Antibody Fv variants against a tail fiber protein

The target was a tail fiber protein, or possibly one domain of it: MRGVSATALDVAASITATGNGAAVNVGDYQGIALLVLNAGATNAGTDTIKLQHSADGSTGWTDVPGGAFAAVGTAASEQSLMINADRLLKFVRVVDTLAGGATSVVRSVHLVGRKQYS

The starting Fv, with heavy (H:) and light (L:) chains each numbered sequentially, was: VH: EVQLVQSGAEVKKPGESLKISCKGSGYTFTDYLIGWVRQMPGKGLEWMGDIAPEFGIITYSEKFKVQVTISADKSISTAYLQWSSLKASDTAMYYCARVLEFSGQTLDFYLDYWGQGTLVTVSS VL: DIVMTQTPLSLSVTPGQPASISCRSSQSLQEFFGITFLHWYLQKPGQSPQLLIYKVSNRASGVPDRFSGSGSGTDFTLKISRVEAEDVGVYYCSQFLDFRFTFGQGTKVEIK

Modelled complex:
């Protein structure tokens, strides 16, 4: 029996600079899936968070269609996005872009969906 | 106001085809699954399947996957349930319902808004 | 395939008395982020179903506090502390797993 699975794309982490997260293998997911963001407030300004995907986990990173969250500001934010896991390349990473004086925010991102065998 | 409005009652003969509809309004249609639920006269609720309209991804109950086709046209915010050849045993009320409400890391996955139902009667 | 079994299938209650409906799943329902996807719906006579309790114990908007849900694993219970005439209808438990729903058979609640 197959159930709903969750994979941390980035566990709760303190983000202090614009940057890219580690590559996470999501190749086993199929069908509809959810991207789940939980963020605390930024110290100032915004953090814009999106997902990119890549076939090899090293190069060729492009944005995941539908994988950009609304900007996180000085209030806590809980967001989800529905995506088509059939269109995901094997590896995904979280991309944070800090602006407007943002130097601190804590957030996590998960992928929730169904996995195929192996 | 979230609404799911279904097409009107149908009276059909065995062997005929039928396509019934469910139009969503008051929300972003492509952000939610639409599920179909059958209720035979005097009987309980049976989940038939659901569709993610944005992607055209369908999950069928094993019982129903060869009996019906679920589809959607996201350009008009409408989901469909159709039969290629009706049987008398298809006589039932058919509901559509919206699936998916999400809050933070908390997943909900329940049927929060239901259509009014479409009565399908199949008889000679 | 998860089977949801409700007991009793029919219940006749004197107004003001409590009622209790059991729902058992054929296997333990998976927790996900500390959440069990076990829900209760009410279908009043001549109406579409409506959400009553979500995620075991949370009342939907507008549901009176005389309704409560509990349970874990395979065994879940809906309780009505004092049944009123407006509570007549068929109660269904349901679960969600792998983007699939399963309903119990329903429990018809009537007033004596």
């Amino acid at each position: 029996m197959r159930g709903v699975s969750a994979t941390a794309l980035d566990v709760a982490a303190s983000i202090t600079a614009t940057g890219n997260g580690a590559a996470v293998n999501v190749g086993d997911y199929q069908g509809i899936a959810l991207l789940v963001l939980n963020a605390g407030a930024t110290n100032a300004g915004t953090d814009t968070i999106k997902l990119q995907h890549s076939a090899d986990g090293s190069t060729g990173w492009t944005d995941v269609p539908g994988g950009a969250f609304a900007a996180v500001g000085t209030a806590a934010s809980e967001q989800s996005l529905m995506i088509n896991a059939d269109r995901l390349l094997k590896f995904v990473r979280v991309v944070d872009t800090l602006a407007g004086g943002a130097t601190s925010v804590v957030r996590s991102v998960h992928l929730v969906g169904r996995k195929q065998y192996s | 106001e979230v609404q799911l409005v279904q097409s009107g009652a149908e009276v059909k003969k065995p062997g005929e085809s039928l396509k019934i509809s469910c139009k969503g309004s008051g929300y972003t249609f492509t952000d939610y699954l639409i599920g179909w639920v059958r209720q035979m006269p005097g009987k309980g609720l049976e989940w038939m399947g659901d569709i993610a309209p944005e992607f055209g991804i369908i999950t069928y109950s094993e019982k129903f996957k060869v009996q019906v086709t679920i589809s959607a046209d996201k350009s008009i915010s409408t989901a469909y349930l159709q039969w290629s050849s009706l049987k008398a045993s298809d006589t039932a009320m058919y509901y559509c319902a919206r699936v998916l409400e999400f809050s933070g890391q908390t997943l909900d996955f329940y049927l929060d808004y239901w259509g009014q139902g479409t009565l399908v009667t199949v008889s000679s | 395939d998860i089977v949801m079994t409700q007991t009793p299938l029919s219940l006749s209650v004197t107004p003001g008395q409590p009622a209790s409906i059991s729902c058992r799943s054929s296997q333990s329902l998976q927790e996900f982020f500390g959440i069990t996807f076990l829900h209760w719906y009410l279908q009043k006579p001549g109406q579409s179903p409506q959400l009553l309790i979500y995620k075991v114990s949370n009342r939907a908007s507008g549901v009176p506090d005389r309704f409560s849900g509990s349970g874990s694993g395979t065994d879940f219970t809906l309780k009505i502390s004092r049944v009123e005439a407006e509570d007549v209808g068929v109660y269904y438990c349901s679960q969600f797993l792998d983007f699939r729903f399963t309903f119990g058979q329903g429990t018809k609640v009537e007033i004596k």

All structures and effects were computed by comparing predicted interfaces, and none was measured.

1. The first candidate tried E to L at position H:101, in CDR-H3, and predicted binding rose sharply. The starting Fv could not be placed reliably on the target, whereas H:L101 settled against target M82. Leucine probably fitted beside this nonpolar side chain, where a charged glutamate would be costly to bury. This candidate became the running best.

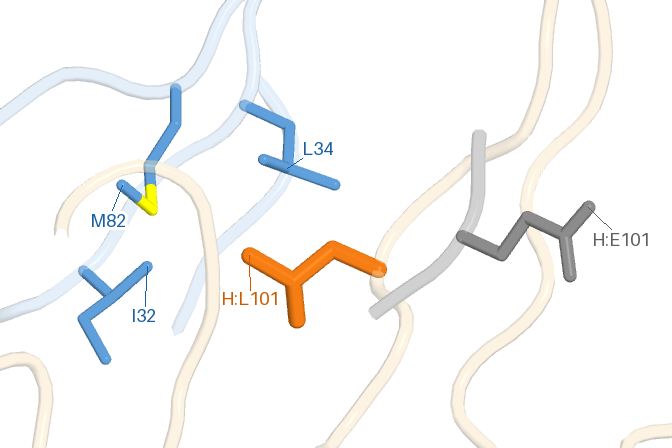
E to L at H:101, with the old binder laid onto the new pose, the old side chain gray, the new one orange, and target I32, L34 and M82 blue. Dashes in these pictures mark polar contacts in a single prediction; only those that persist from model to model count as bonds in the text.

2. Once Q to L was made at position H:105, in CDR-H3, the modelled grip was about as tight as that of the running best. Glutamine had rested against target E78. Leucine also reached target V36 and N38, but L:F99 lost contact with target V4. The added nonpolar surface brought no net benefit, and the mutation was not kept.

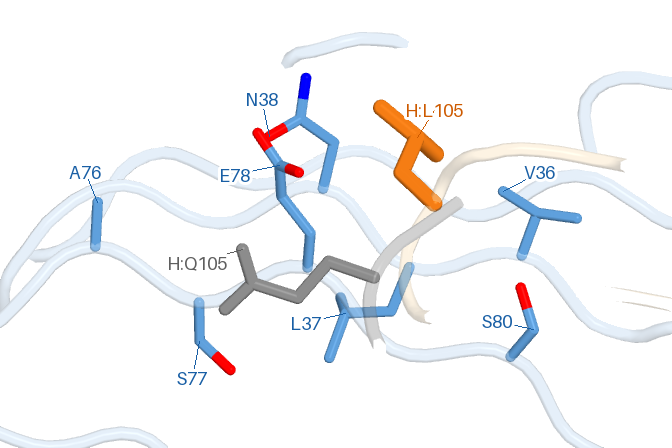
Q to L at H:105, with target V36, N38 and E78.

3. Benchmarked against the running best, A to E at position H:52, in CDR-H2, ranked far lower for predicted binding. Alanine had lain against target I32, but with glutamate the Fv had no dependable placement. A larger, charged side chain was probably hard to accommodate beside this hydrophobic residue. Alanine stayed.

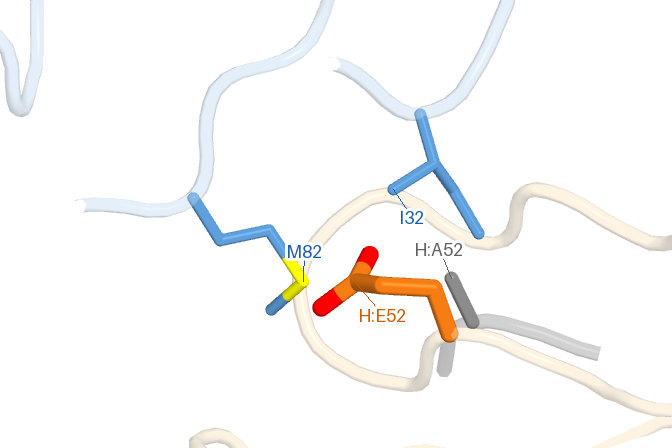
A to E at H:52, with target I32 and M82.

4. The F to L mutation at position L:99, in CDR-L3, compromised predicted affinity. Phenylalanine had pressed against target V4 and I32, which leucine only grazed. The smaller side chain apparently lacked the reach of the ring, and phenylalanine was retained.

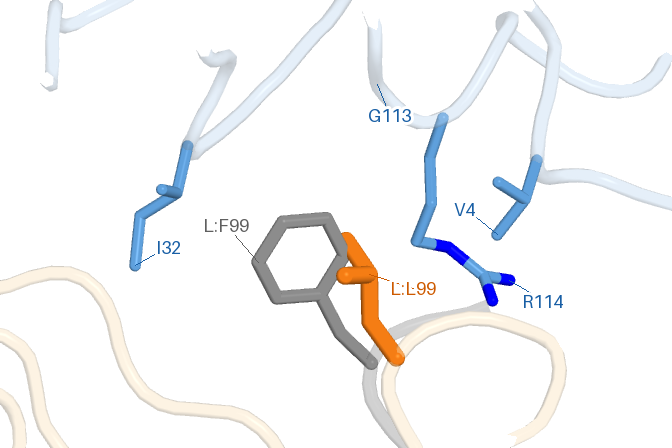
F to L at L:99, with target V4, I32, G113 and R114.

5. When F to L was tried at position L:32, in CDR-L1, computed binding rose. Phenylalanine had contacted target V4, A6 and V112, while leucine kept only V4. The contacts alone did not explain the gain, although the ring may have been an awkward fit. This candidate became the running best.

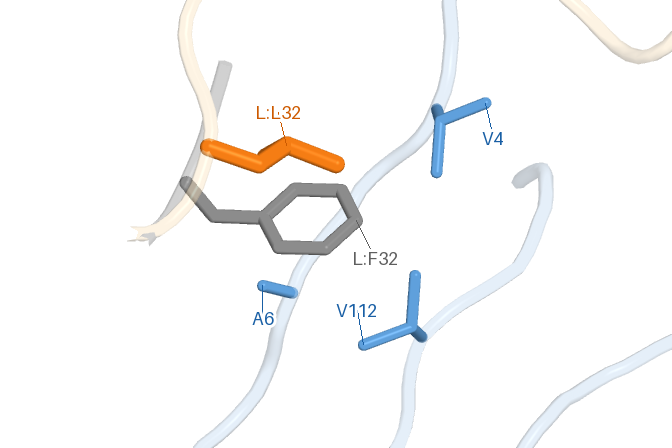
F to L at L:32, with target V4, A6 and V112.

6. With I to L at position H:57, in CDR-H2, the Fv was expected to hold the target about as tightly as the running best. Leucine preserved the contacts with target G31 and I32 and added one with N84. The site seemed to accept either branching pattern, and isoleucine remained.

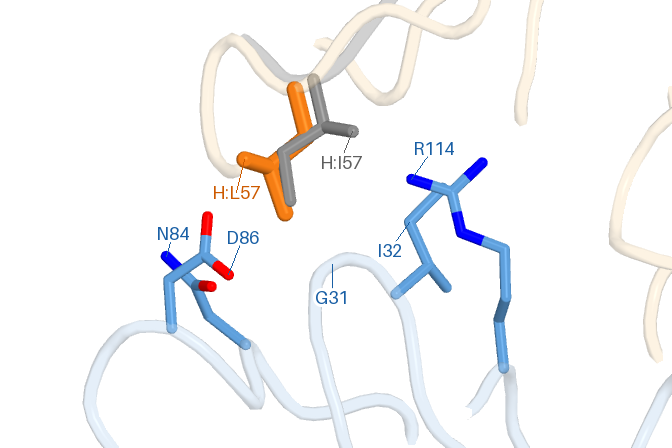
I to L at H:57, with target G31, I32 and N84.

7. F to L at position L:99, now combined with L:L32, ranked below the running best for predicted binding. In this background phenylalanine lay against target I32, whereas leucine merely brushed V4, I32 and R114. The repeated result suggested that the ring mattered with either residue at L:32. The mutation was again discarded.

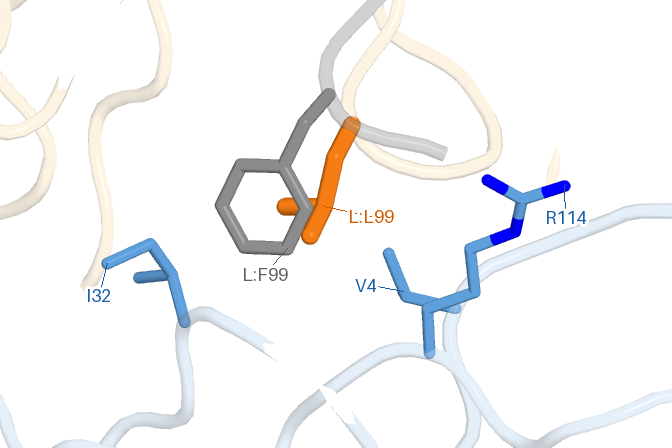
F to L at L:99, with target V4, I32 and R114.

8. The F to L mutation at position H:55, in CDR-H2, left predicted affinity about the same. Like phenylalanine, leucine covered target M82, I83 and N84, and it also reached I32. Elsewhere, the backbone of H:G104 gained hydrogen bonds with target S80. These additions gave no clear advantage, so the running best stood.

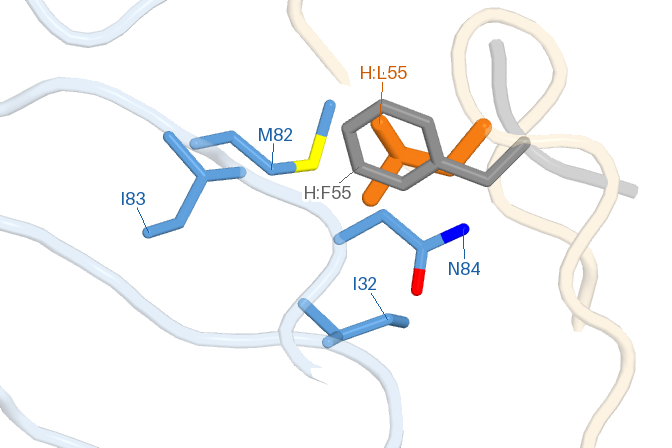
F to L at H:55, with target I32, M82, I83 and N84.

9. The next candidate tried L to Q at position L:97, in CDR-L3, and modelled binding held steady. Glutamine kept leucine's contact with target G3 and added a hydrogen bond to the backbone of target R2. Such a bond may do little more than replace one with water. Leucine was retained.

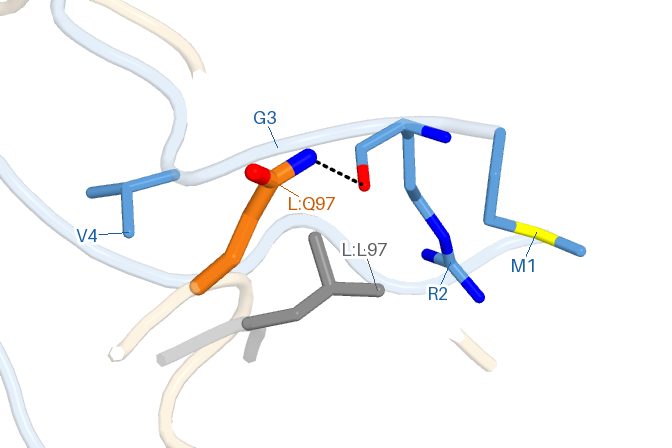
L to Q at L:97, with target R2, G3 and V4.

10. Once Q to G was made at position H:105, the Fv was predicted to grip more tightly than the running best. Glutamine's packing against target E78 gave way to a hydrogen bond between the two backbones, and L:F99 gained contact with target R114. Glycine adopts conformations that other residues disfavor, which may have let CDR-H3 pair with the target strand carrying E78. This candidate became the running best.

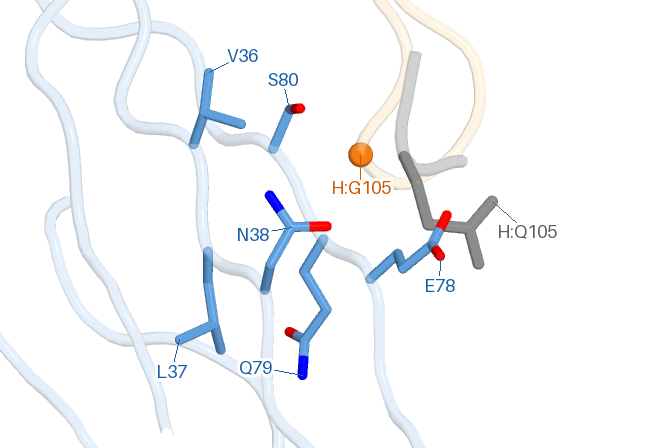
Q to G at H:105, with target E78, Q79 and S80.

11. Compared with the running best, F to T at position H:55 ranked about equally for computed binding. Threonine maintained the contacts with target M82, I83 and N84 while its neighbors shifted. H:L33 and H:A52 took over from H:L101 at target M82, and H:F102 exchanged target L34 and L81 for V36. The position apparently did not require a ring, but the mutation was not carried forward.

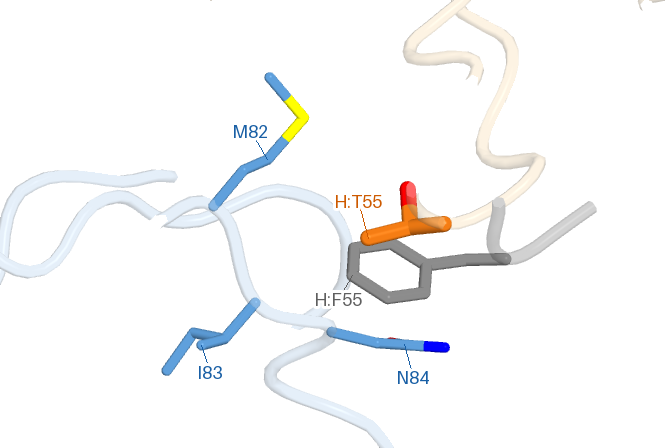
F to T at H:55, with target M82, I83 and N84.

12. The E to N mutation at position H:54, in CDR-H2, spared predicted affinity. Glutamate had only skimmed target M82, and asparagine made no lasting contact. The position probably lay too near the edge of the interface for loss of the charge to matter. Glutamate stayed.

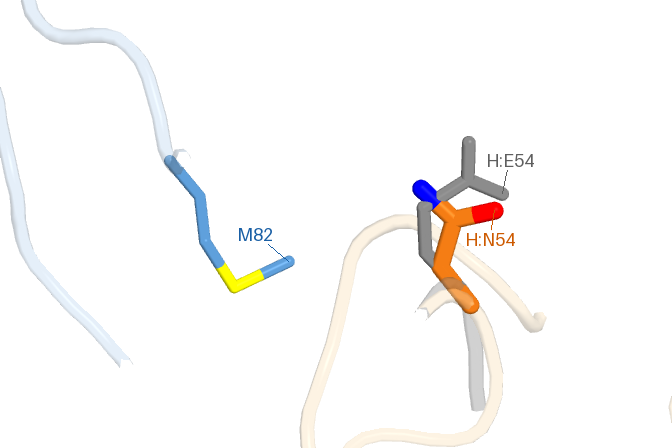
E to N at H:54, with target M82.

13. When L to I was tried at position H:101, modelled binding dropped steeply. Leucine had spanned target L34 and M82, but isoleucine reached only L34. H:F102 also left target L34 and L81 for V36, and H:F109 lost target L34. Since both isomers are hydrophobic, shape was the likely cause: branching next to the backbone may have disturbed the packing of CDR-H3. Leucine was kept.

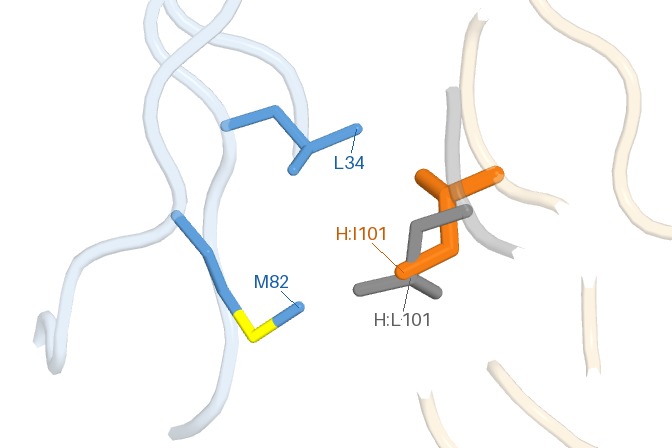
L to I at H:101, with target L34 and M82.

14. With F to G at position L:96, in CDR-L3, the expected grip roughly matched that of the running best. The ring had touched target V4, whereas glycine had no stable contact. L:Q30 also lost target G3, and L:F99 lost target G113 and R114. The contacts did not explain why these losses cost so little. The running best was unchanged.

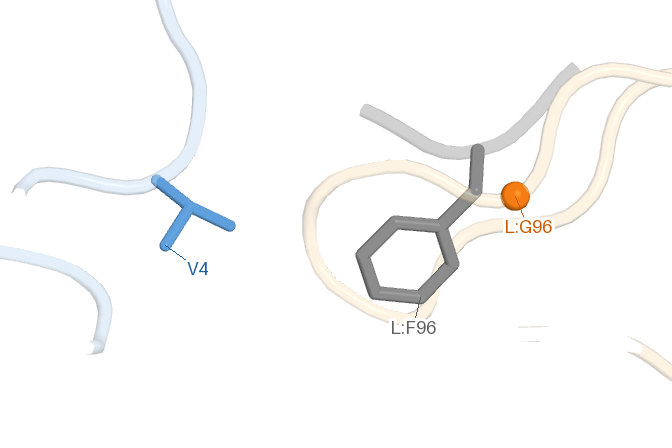
F to G at L:96, with target V4.

15. Set against the running best, F to D at position H:102, in CDR-H3, ranked far lower for predicted binding. Phenylalanine had covered target L34, S80 and L81, while aspartate kept only S80, to which it formed a hydrogen bond. H:T106 gained a hydrogen bond to target E78, but H:L107 lost target V112 and L:F99 lost target V4. The new polar contacts apparently could not replace the hydrophobic packing, and phenylalanine remained.

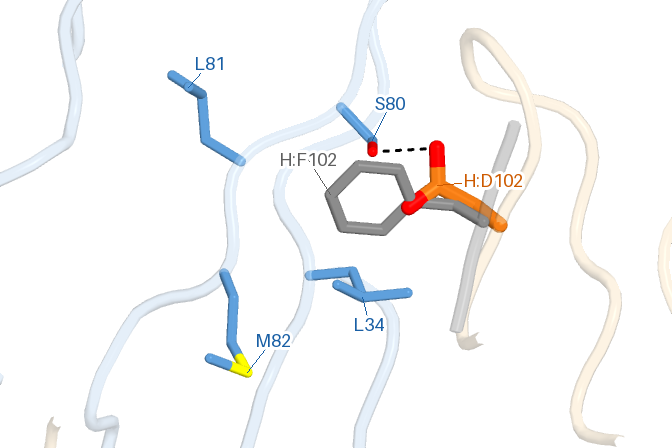
F to D at H:102, with target L34, S80 and L81.

16. The A to M mutation at position H:52 reduced predicted affinity. Methionine retained alanine's contact with target I32 and extended to M82, so lost contacts did not account for the decline. Together with the glutamate result, this suggested a site with little room, where charge carried a further penalty. Alanine was retained.

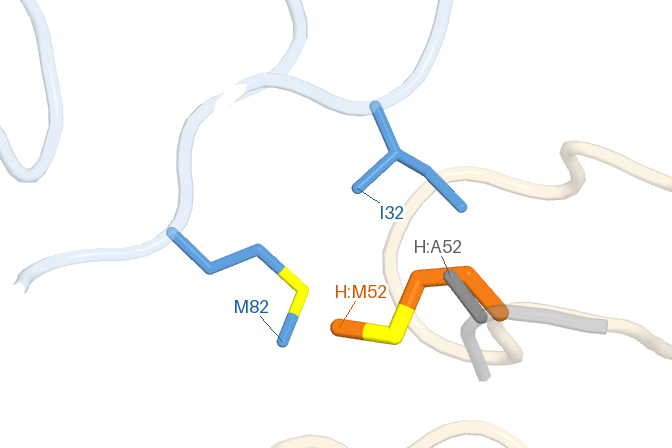
A to M at H:52, with target I32 and M82.

The best design overall combined E to L at H:101, F to L at L:32 and Q to G at H:105. It had a confidently modelled interface and ranked far above the start for predicted binding.

Its sequence was: VH: EVQLVQSGAEVKKPGESLKISCKGSGYTFTDYLIGWVRQMPGKGLEWMGDIAPEFGIITYSEKFKVQVTISADKSISTAYLQWSSLKASDTAMYYCARVLLFSGGTLDFYLDYWGQGTLVTVSS VL: DIVMTQTPLSLSVTPGQPASISCRSSQSLQELFGITFLHWYLQKPGQSPQLLIYKVSNRASGVPDRFSGSGSGTDFTLKISRVEAEDVGVYYCSQFLDFRFTFGQGTKVEIK

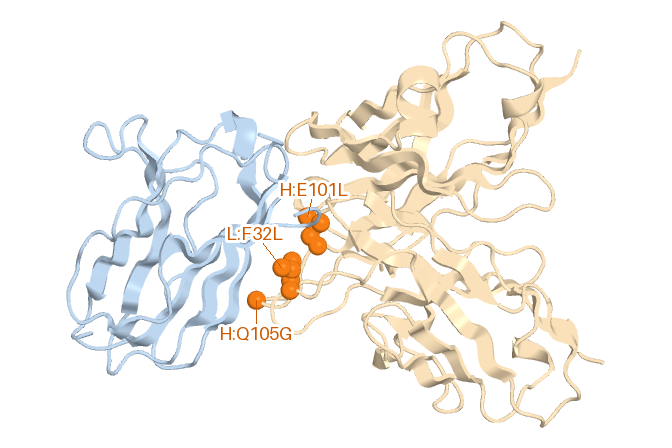
The whole final complex, with the target pale blue, the binder pale orange and the side chains that differ from the start as orange spheres.

Against this target, the predictions favored well-fitted nonpolar side chains over the strand residues I32, L34, L81 and M82. The main requirements were leucine at H:101, phenylalanine at H:102 and L:99, and a small residue, alanine, at H:52. They also favored leucine over phenylalanine at L:32, beside target V4, and glycine at H:105, whose backbone bonded to target E78 alongside the pairing of H:G104 with target S80. L:D98 formed a modelled salt bridge with target R114, and L:R100 placed a like charge near the same residue, but neither position was varied.

The substitutions tried at H:54, H:55, H:57, L:96 and L:97 made little predicted difference, even when they added contacts. The predictions argued against acidic residues at H:52, H:101 and H:102, extra bulk at H:52, isoleucine at H:101, and replacing the ring at L:99 with leucine.